# Nanobody mutations against a DUF4258 domain-containing protein from Pseudonocardiaceae

Target sequence: MYSVVTDSEVVSQLKALPADALRSYDDAVLVLELAPWNGRSYNDEKPDCSMRELVFDNGFGTITYLILEDQREVHVLVVQWLG

Starting nanobody, numbered sequentially along the chain: QVQLQESGGGLVQAGGSLRLSCAASERIFRNYNVGWFRQAPGREREFLAQISWDGSSTYYAESVKDRTTISRDNAKNTVYLEMNNLNADDTGIYFCAAVGAANDGGGRATVYWGQGTQVTVSS

The two are predicted to dock like this:
């Protein structure tokens, strides 16, 4: 699995989520651990970009992250929730 | 919707081998990375191995990498886990998970779990 590294600012963003969104976030973390390249490229014109986005909570939540392939790490940079 | 079924569990003697299958009927299963996990009673679920959707990349937990092989046959819509030299610590329920982002324009996180297959290693 990839190691998911969460910045302290992102931890604060996660604490603001309701329980249903957090459960959906837990599934998204498993996707980051097993299939981080399946998220959308942050830049639509560069499909192989290591900065990517993954959507959770039926479209209400977005994770922006960076893949460090050589370290097998995924760095969660931003979590946004619009609900 | 992907429905996963594990098979190949049962009673195995210590020092023996197992071969588990994770199968789906839905062709979209071929688009998913697959991980194998296990859970012993009273313990947390443990990662064992993963394989990419096209089979080109594999990764193993350090604790089992020397005796474990993950593979897939997309023509049969199936992922396999082989493990050799079993011991009592290998007893537990073995699960597969298909993971990916749905290609619905938004990249939505998608996870499907199998129901698990019991493996029991006797001494």
């Amino acid at each position: 699995m990839y190691s998911v590294v969460t910045d302290s600012e992102v931890v604060s963003q996660l604490k603001a989520l309701p329980a249903d969104a957090l459960r959906s976030y837990d599934d998204a973390v498993l996707v980051l651990e097993l299939a981080p390249w399946n998220g959308r490229s942050y830049n639509d014109e560069k499909p192989d970009c290591s900065m990517r986005e993954l959507v959770f909570d039926n479209g209400f939540g977005t994770i922006t992250y960076l893949i460090l392939e050589d370290q097998r790490e995924v760095h969660v940079l931003v979590v946004q929730w619009l609900g | 919707q992907v429905q996963l079924q594990e098979s190949g569990g049962g009673l195995v003697q210590a020092g023996g081998s197992l071969r588990l299958s994770c199968a789906a009927s839905e062709r979209i299963f071929r688009n998913y990375n697959v991980g194998w996990f296990r859970q012993a009673p009273g313990r947390e679920r443990e990662f064992l191995a993963q394989i990419s959707w096209d089979g080109s990349s594999t990764y193993y937990a350090e604790s089992v990498k020397d005796r474990t092989t993950i593979s897939r046959d997309n023509a049969k819509n199936t992922v396999y886990l082989e493990m050799n030299n079993l011991n009592a610590d290998d007893t537990g329920i073995y699960f597969c998970a298909a993971v990916g982002a749905a290609n619905d324009g938004g990249g939505r996180a998608t996870v499907y779990w199998g129901q698990g297959t019991q493996v029991t290693v006797s001494s």

All structures and outcomes here are computed predictions, and real binding may differ.

## G106D

What happens when the binder's Gly106, in CDR3, becomes aspartate?

Result: The variant ranks far worse than the starting design, which remains the incumbent. Gly106 only grazes the target's Arg40 and Val55, and Asp106 grazes Asn38 and Arg40 without forming a salt bridge. The binder's Gly107 gains a backbone hydrogen bond with target Asn38, while its Asn33 loses target Ala35. The charge may unsettle the loop, but these small shifts do not explain so large a drop.

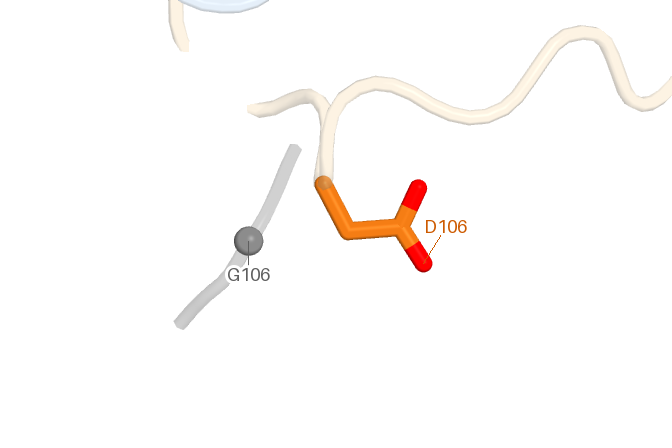
G106D, with the old binder laid onto the new pose and no target residue near enough to draw; close-ups show old side chains in gray, new ones in orange and target residues in blue. Each close-up shows one of several predicted models, with close polar atoms joined by dashes; the discussion ignores those that don't recur across predictions.

## V99I and G107L

How does CDR3 take isoleucine at 99 together with leucine at 107?

Result: This pair ranks far worse and is dropped. Val99 rests against the target's helical Leu30, Val31 and Leu34, whereas Ile99 misses Leu30. Leu107 keeps glycine's backbone hydrogen bond with target Val55 and adds contact with Gly39 and Leu54. Elsewhere, the binder's Asn33 loses its hold on target Leu34 and Ala35, and its Gln50 loses a hydrogen bond to the backbone of target Met1. The added bulk may displace the binder, though neither mutation can be singled out.

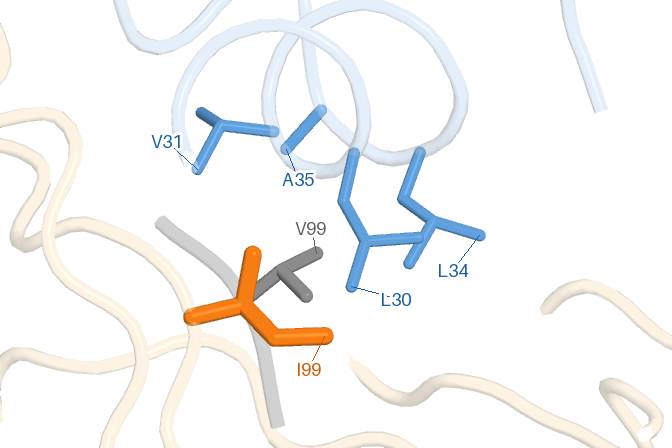
V99I beside target Leu30, Val31, Leu34 and Ala35.

## G100S and A109K

What follows from serine at 100 and lysine at 109, both in CDR3?

Result: The ranking is far worse, and the incumbent stays. Gly100 lightly brushes the target's Val31 and Asn38. Ala109 nestles among target Ala28, Val31 and Leu54 while hydrogen bonding to Val55, backbone to backbone. The variant cannot be placed reliably, so its contacts are unknown. A long, charged lysine seems ill suited to that nonpolar niche, but serine may also contribute.

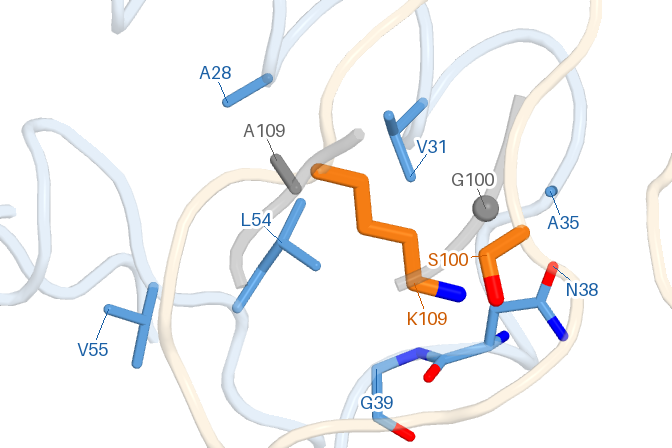
A109K and G100S laid onto the earlier design's pose, near target Ala28, Val31, Asn38, Leu54 and Val55.

## A109P

How does proline alone fare at CDR3 position 109?

Result: It ranks far worse than the incumbent's alanine and is discarded. Again no dependable binding arrangement emerges. Proline lacks an amide hydrogen and restricts the backbone, so it could disrupt the pairing with target Val55. Its ring may also crowd the space that alanine's methyl group occupies.

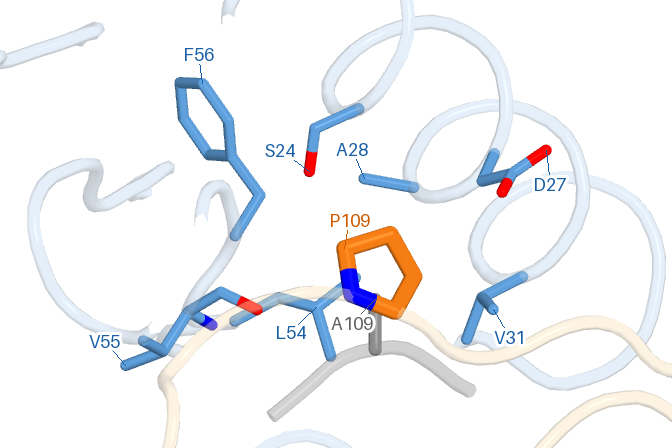
A109P laid onto the earlier design's pose, near target Ala28, Val31, Leu54 and Val55.

## N33D and G106F

What comes of aspartate at 33 in CDR1, combined with phenylalanine at 106 in CDR3?

Result: The variant ranks better and becomes the incumbent, carrying both mutations forward. Asp33 still touches target Ala35 but lacks Asn33's hydrogen bond to the Leu34 backbone. Phe106, like glycine, only skims target Arg40 and Val55, and the binder's Val99 loses target Val31. The contacts do not account for the gain, and neither mutation can claim it alone.

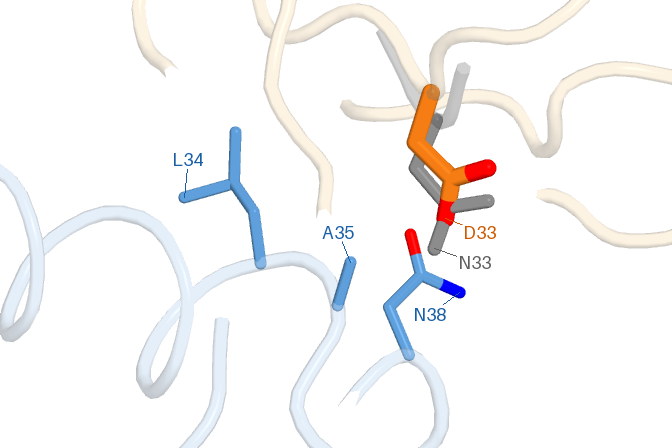
N33D beside target Leu34, Ala35 and Asn38.

## A109T and T110D

How do threonine at 109 and aspartate at 110 affect CDR3?

Result: Together they rank far worse, so neither is kept. The predicted placement is too uncertain to give new contacts. In the incumbent, Thr110 makes only glancing contact with target Val31, while Ala109 fits between the target's helix and strand. A branched, polar threonine may be too large there, and the neighboring charge could add to the cost.

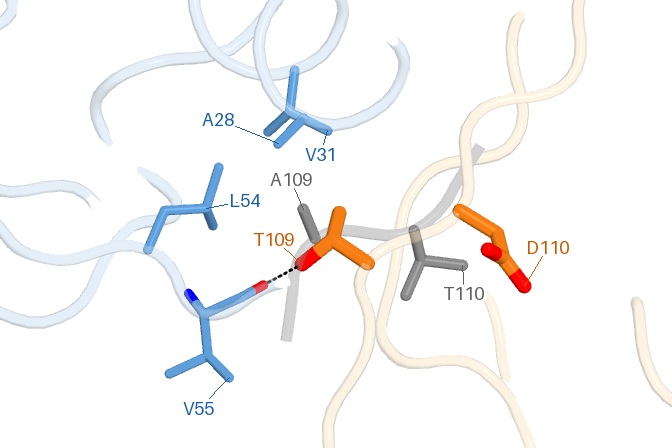
A109T and T110D with target Ala28, Val31, Leu54 and Val55.

## Y59R and R108K

What if Tyr59 in CDR2 becomes arginine and Arg108 in CDR3 becomes lysine?

Result: The incumbent holds, as this variant ranks far worse. Tyr59 lies against the target's Met1 and Arg72, and Arg108 against its Asn58. With both replaced, no trustworthy arrangement is found. Trading an aromatic ring for a positive charge beside target Arg72 could be repulsive, although the milder lysine mutation is not tested separately.

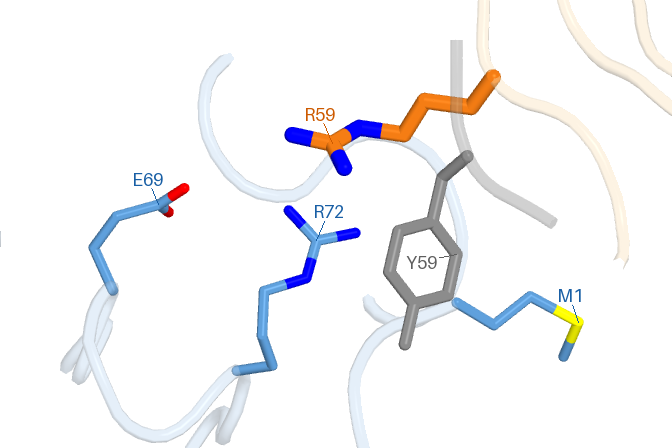
Y59R with target Met1, Glu69 and Arg72.

## A109V

How does valine compare with alanine at CDR3 position 109?

Result: Valine ranks far worse, and alanine stays. Val109 preserves the backbone bond with target Val55 and the contacts with Ala28 and Leu54, but it meets Asp27 in place of Val31. The binder's framework Phe37 also loses target Met1. Since even a modest nonpolar enlargement fares poorly on its own, limited room is a plausible explanation for every replacement tried here.

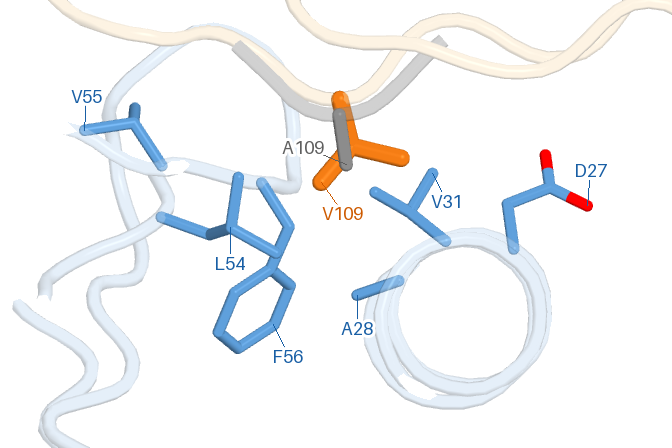
A109V among target Asp27, Ala28, Val31, Leu54 and Val55.

## V34I and F106G

What does isoleucine at 34 in CDR1 do alongside a return to glycine at 106?

Result: The combination ranks far worse and is set aside. The binder's Val34 just reaches target Leu34, while Ile34 makes no consistent contact. Gly106 hydrogen bonds to target Arg40 through its backbone, and the binder's Phe47 and Val99 gain target Leu34 and Val31, respectively. However, binder Asp33 loses target Ala35, and both Phe37 and Gln50 lose target Met1. Those losses may outweigh the gains, with either mutation potentially responsible.

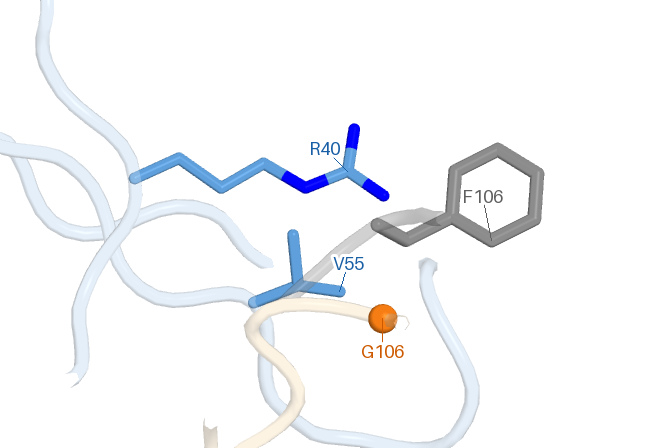
F106G near target Arg40 and Val55.

## G107F

What happens with phenylalanine in place of Gly107 in CDR3?

Result: This mutation ranks better and enters the incumbent. The backbone bond with target Val55 persists, and the new ring lies against Gly39 and Arg40 in a target loop. An aromatic face suits the flat backbone around a glycine and the long side chain of an arginine. That added surface apparently offsets the losses: binder Phe37 leaves target Met1, Ala109 leaves Leu54, and Gly105 gives up its backbone hydrogen bond to Arg40.

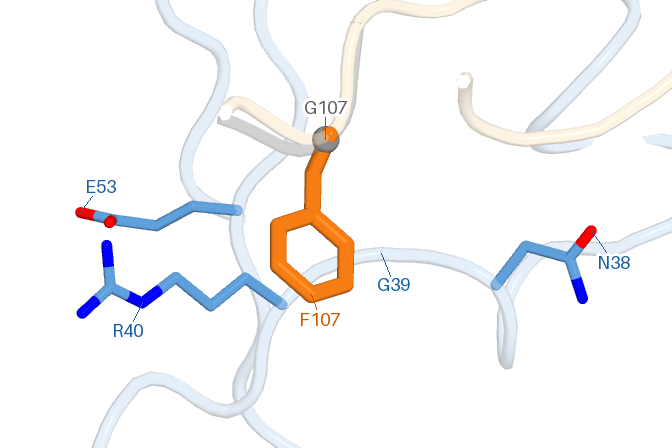
G107F beside target Asn38, Gly39, Arg40 and Glu53.

## F107S

How does a small, polar serine perform at position 107?

Result: Serine ranks worse, leaving Phe107 in place. Ser107 retains the backbone bond with target Val55 and still touches Arg40, but no longer covers Gly39. The binder's Ala109 regains target Leu54, evidently without making up the difference. This supports the inference that the ring contributes something beyond the backbone pairing.

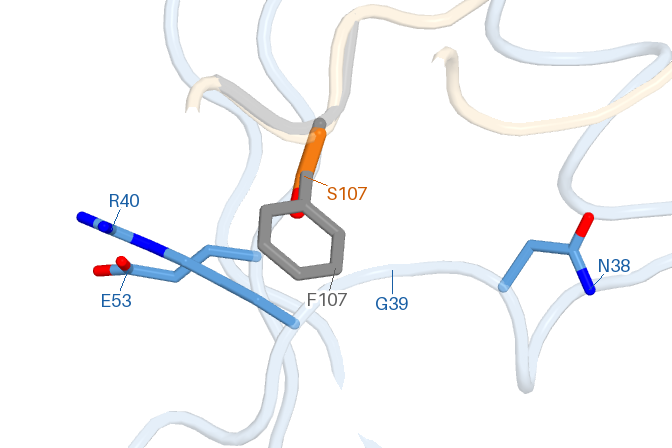
F107S with target Asn38, Gly39, Arg40 and Glu53.

## F107G and R108Y

What if CDR3 carries glycine at 107 and an aromatic tyrosine at 108?

Result: The variant ranks worse and is not adopted. Gly107 keeps the backbone bond with target Val55 but gives up Gly39 and Arg40. Tyr108 touches target Val55, as Arg108 does, and extends to Asn58 and Gly59, while the binder's Phe47 gains target Leu34. These additions seem not to replace the ring at 107, though tyrosine's own effect is unresolved.

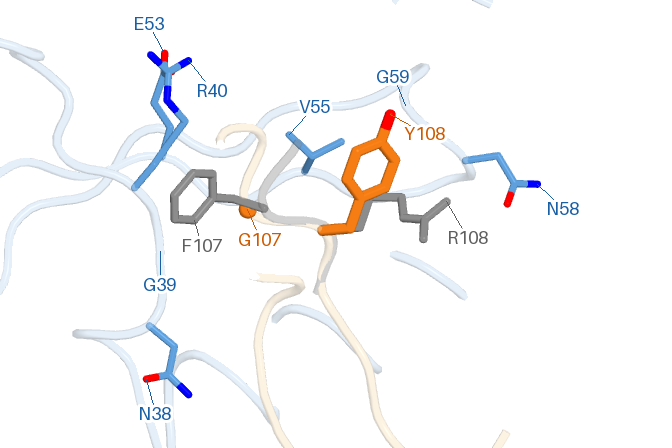
F107G and R108Y near target Gly39, Arg40, Val55, Asn58 and Gly59.

## F106Y and F107E

How does CDR3 respond to tyrosine at 106 and glutamate at 107?

Result: A far worse ranking leaves the incumbent unchanged. Tyr106 merely brushes target Val55, as phenylalanine does. Glu107 maintains the contacts with target Gly39 and Arg40 and the backbone bond with Val55, and binder Phe47 gains target Leu34. Nothing in these contacts explains the fall. Glutamate makes no salt bridge with Arg40 and might be repelled by nearby target Glu53, but tyrosine could share the blame.

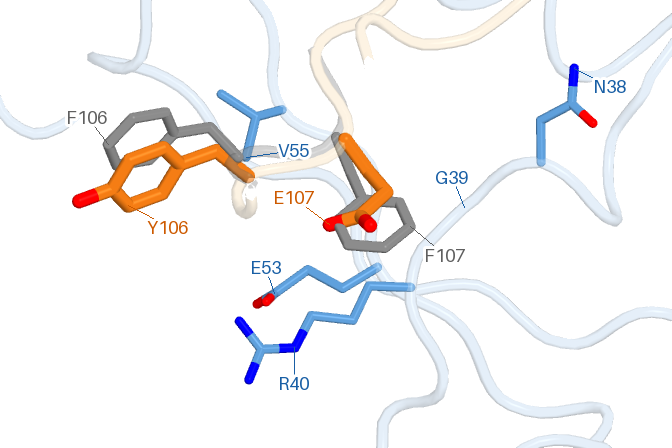
F107E and F106Y near target Gly39, Arg40, Glu53 and Val55.

## V99I and F107T

What results from pairing isoleucine at 99 with threonine at 107?

Result: These mutations rank far worse and are left behind. No reliable placement shows what becomes of Val99's contacts with target Leu30 and Leu34, or of Phe107's with Gly39 and Arg40. Both variants containing Ile99 fare badly, which suggests crowding against the helix. Each also changes position 107, however, so the cause remains uncertain.

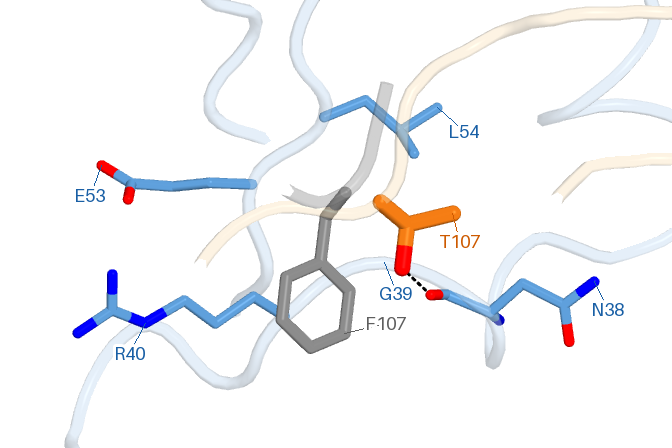
F107T with target Asn38, Gly39, Arg40, Glu53 and Leu54.

## A102D and R108I

How do aspartate at 102 and isoleucine at 108, both in CDR3, compare with the incumbent?

Result: They rank better, and both are carried forward. Neither alanine nor aspartate at 102 has a lasting contact with the target. Ile108 leans on target Val55, just as arginine does. A branched, nonpolar side chain may suit that valine and the strand-like backbone pairing on either side. Still, the contact partners are unchanged, and the gain cannot be assigned to one mutation.

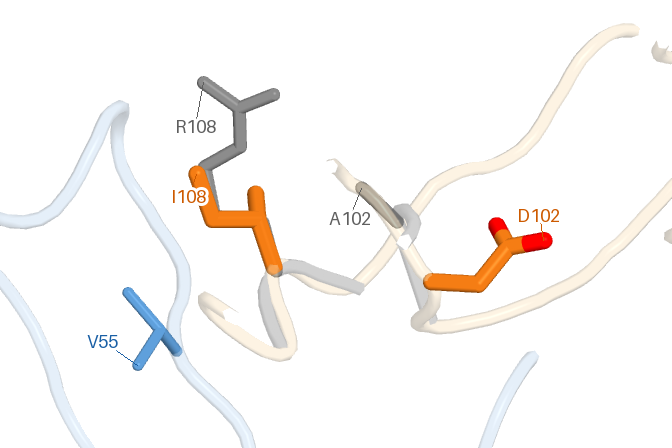
R108I and A102D, with target Val55.

## V111I

What is the effect of lengthening Val111 in CDR3 to isoleucine?

Result: The longer side chain ranks worse, so the incumbent keeps valine. Both residues sit against Asp27 and Leu30 of the target's helix, but with Ile111 the binder's Val99 loses target Leu30. The extra carbon may disturb a shared patch without reaching anything new.

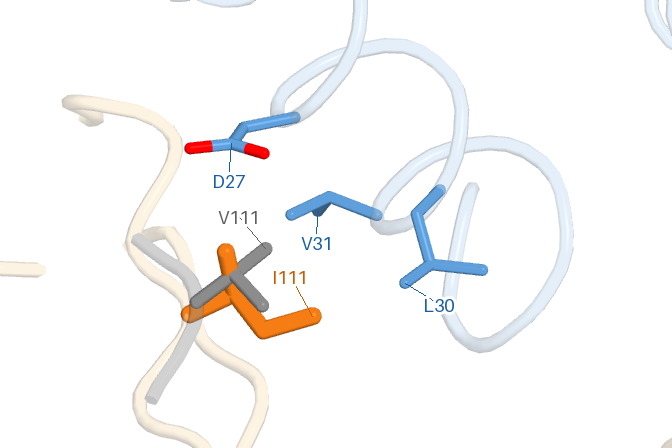
V111I beside target Asp27, Leu30 and Val31.

## The best design and what the target favors

The best design carries N33D, A102D, G106F, G107F and R108I. It ranks far better than the start, and its interface is predicted with confidence.

Final sequence: QVQLQESGGGLVQAGGSLRLSCAASERIFRNYDVGWFRQAPGREREFLAQISWDGSSTYYAESVKDRTTISRDNAKNTVYLEMNNLNADDTGIYFCAAVGADNDGFFIATVYWGQGTQVTVSS

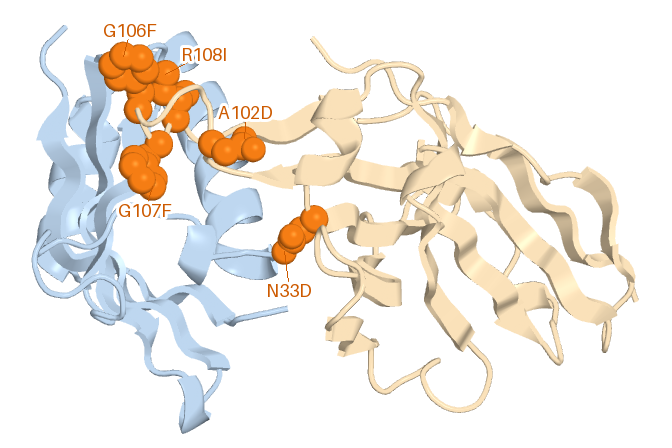
The whole final complex, with the target in pale blue, the binder in pale orange and side chains that differ from the start as orange spheres.

The predictions favor nonpolar cover for the target's helical Leu30 and Leu34, supplied by the binder's framework Phe37, Phe47 and Trp113 and by Val99 and Val111 in CDR3. Around this patch, binder Gln50 hydrogen bonds to the backbone of target Leu34, Asp33 meets Ala35, Ala101 meets Asn38, and Tyr59 lies against Arg72.

They also favor CDR3 pairing with the backbone of target Val55 through binder positions 107 and 109. Phenylalanine is the preferred residue tried at 107, where it covers target Gly39 and Arg40. Position 109 calls for a small alanine against target Ala28, Val31 and Leu54. Isoleucine at 108, phenylalanine at 106 and aspartate at 33 and 102 belong to better-ranked pairs, but their individual value is unknown.

The clearest things to avoid in these predictions are valine or proline at 109, aspartate at 106, serine or glycine at 107, and isoleucine at 111. Lysine or threonine at 109, isoleucine at 99, glutamate at 107 and arginine at 59 also warrant caution, though each appears only alongside another mutation.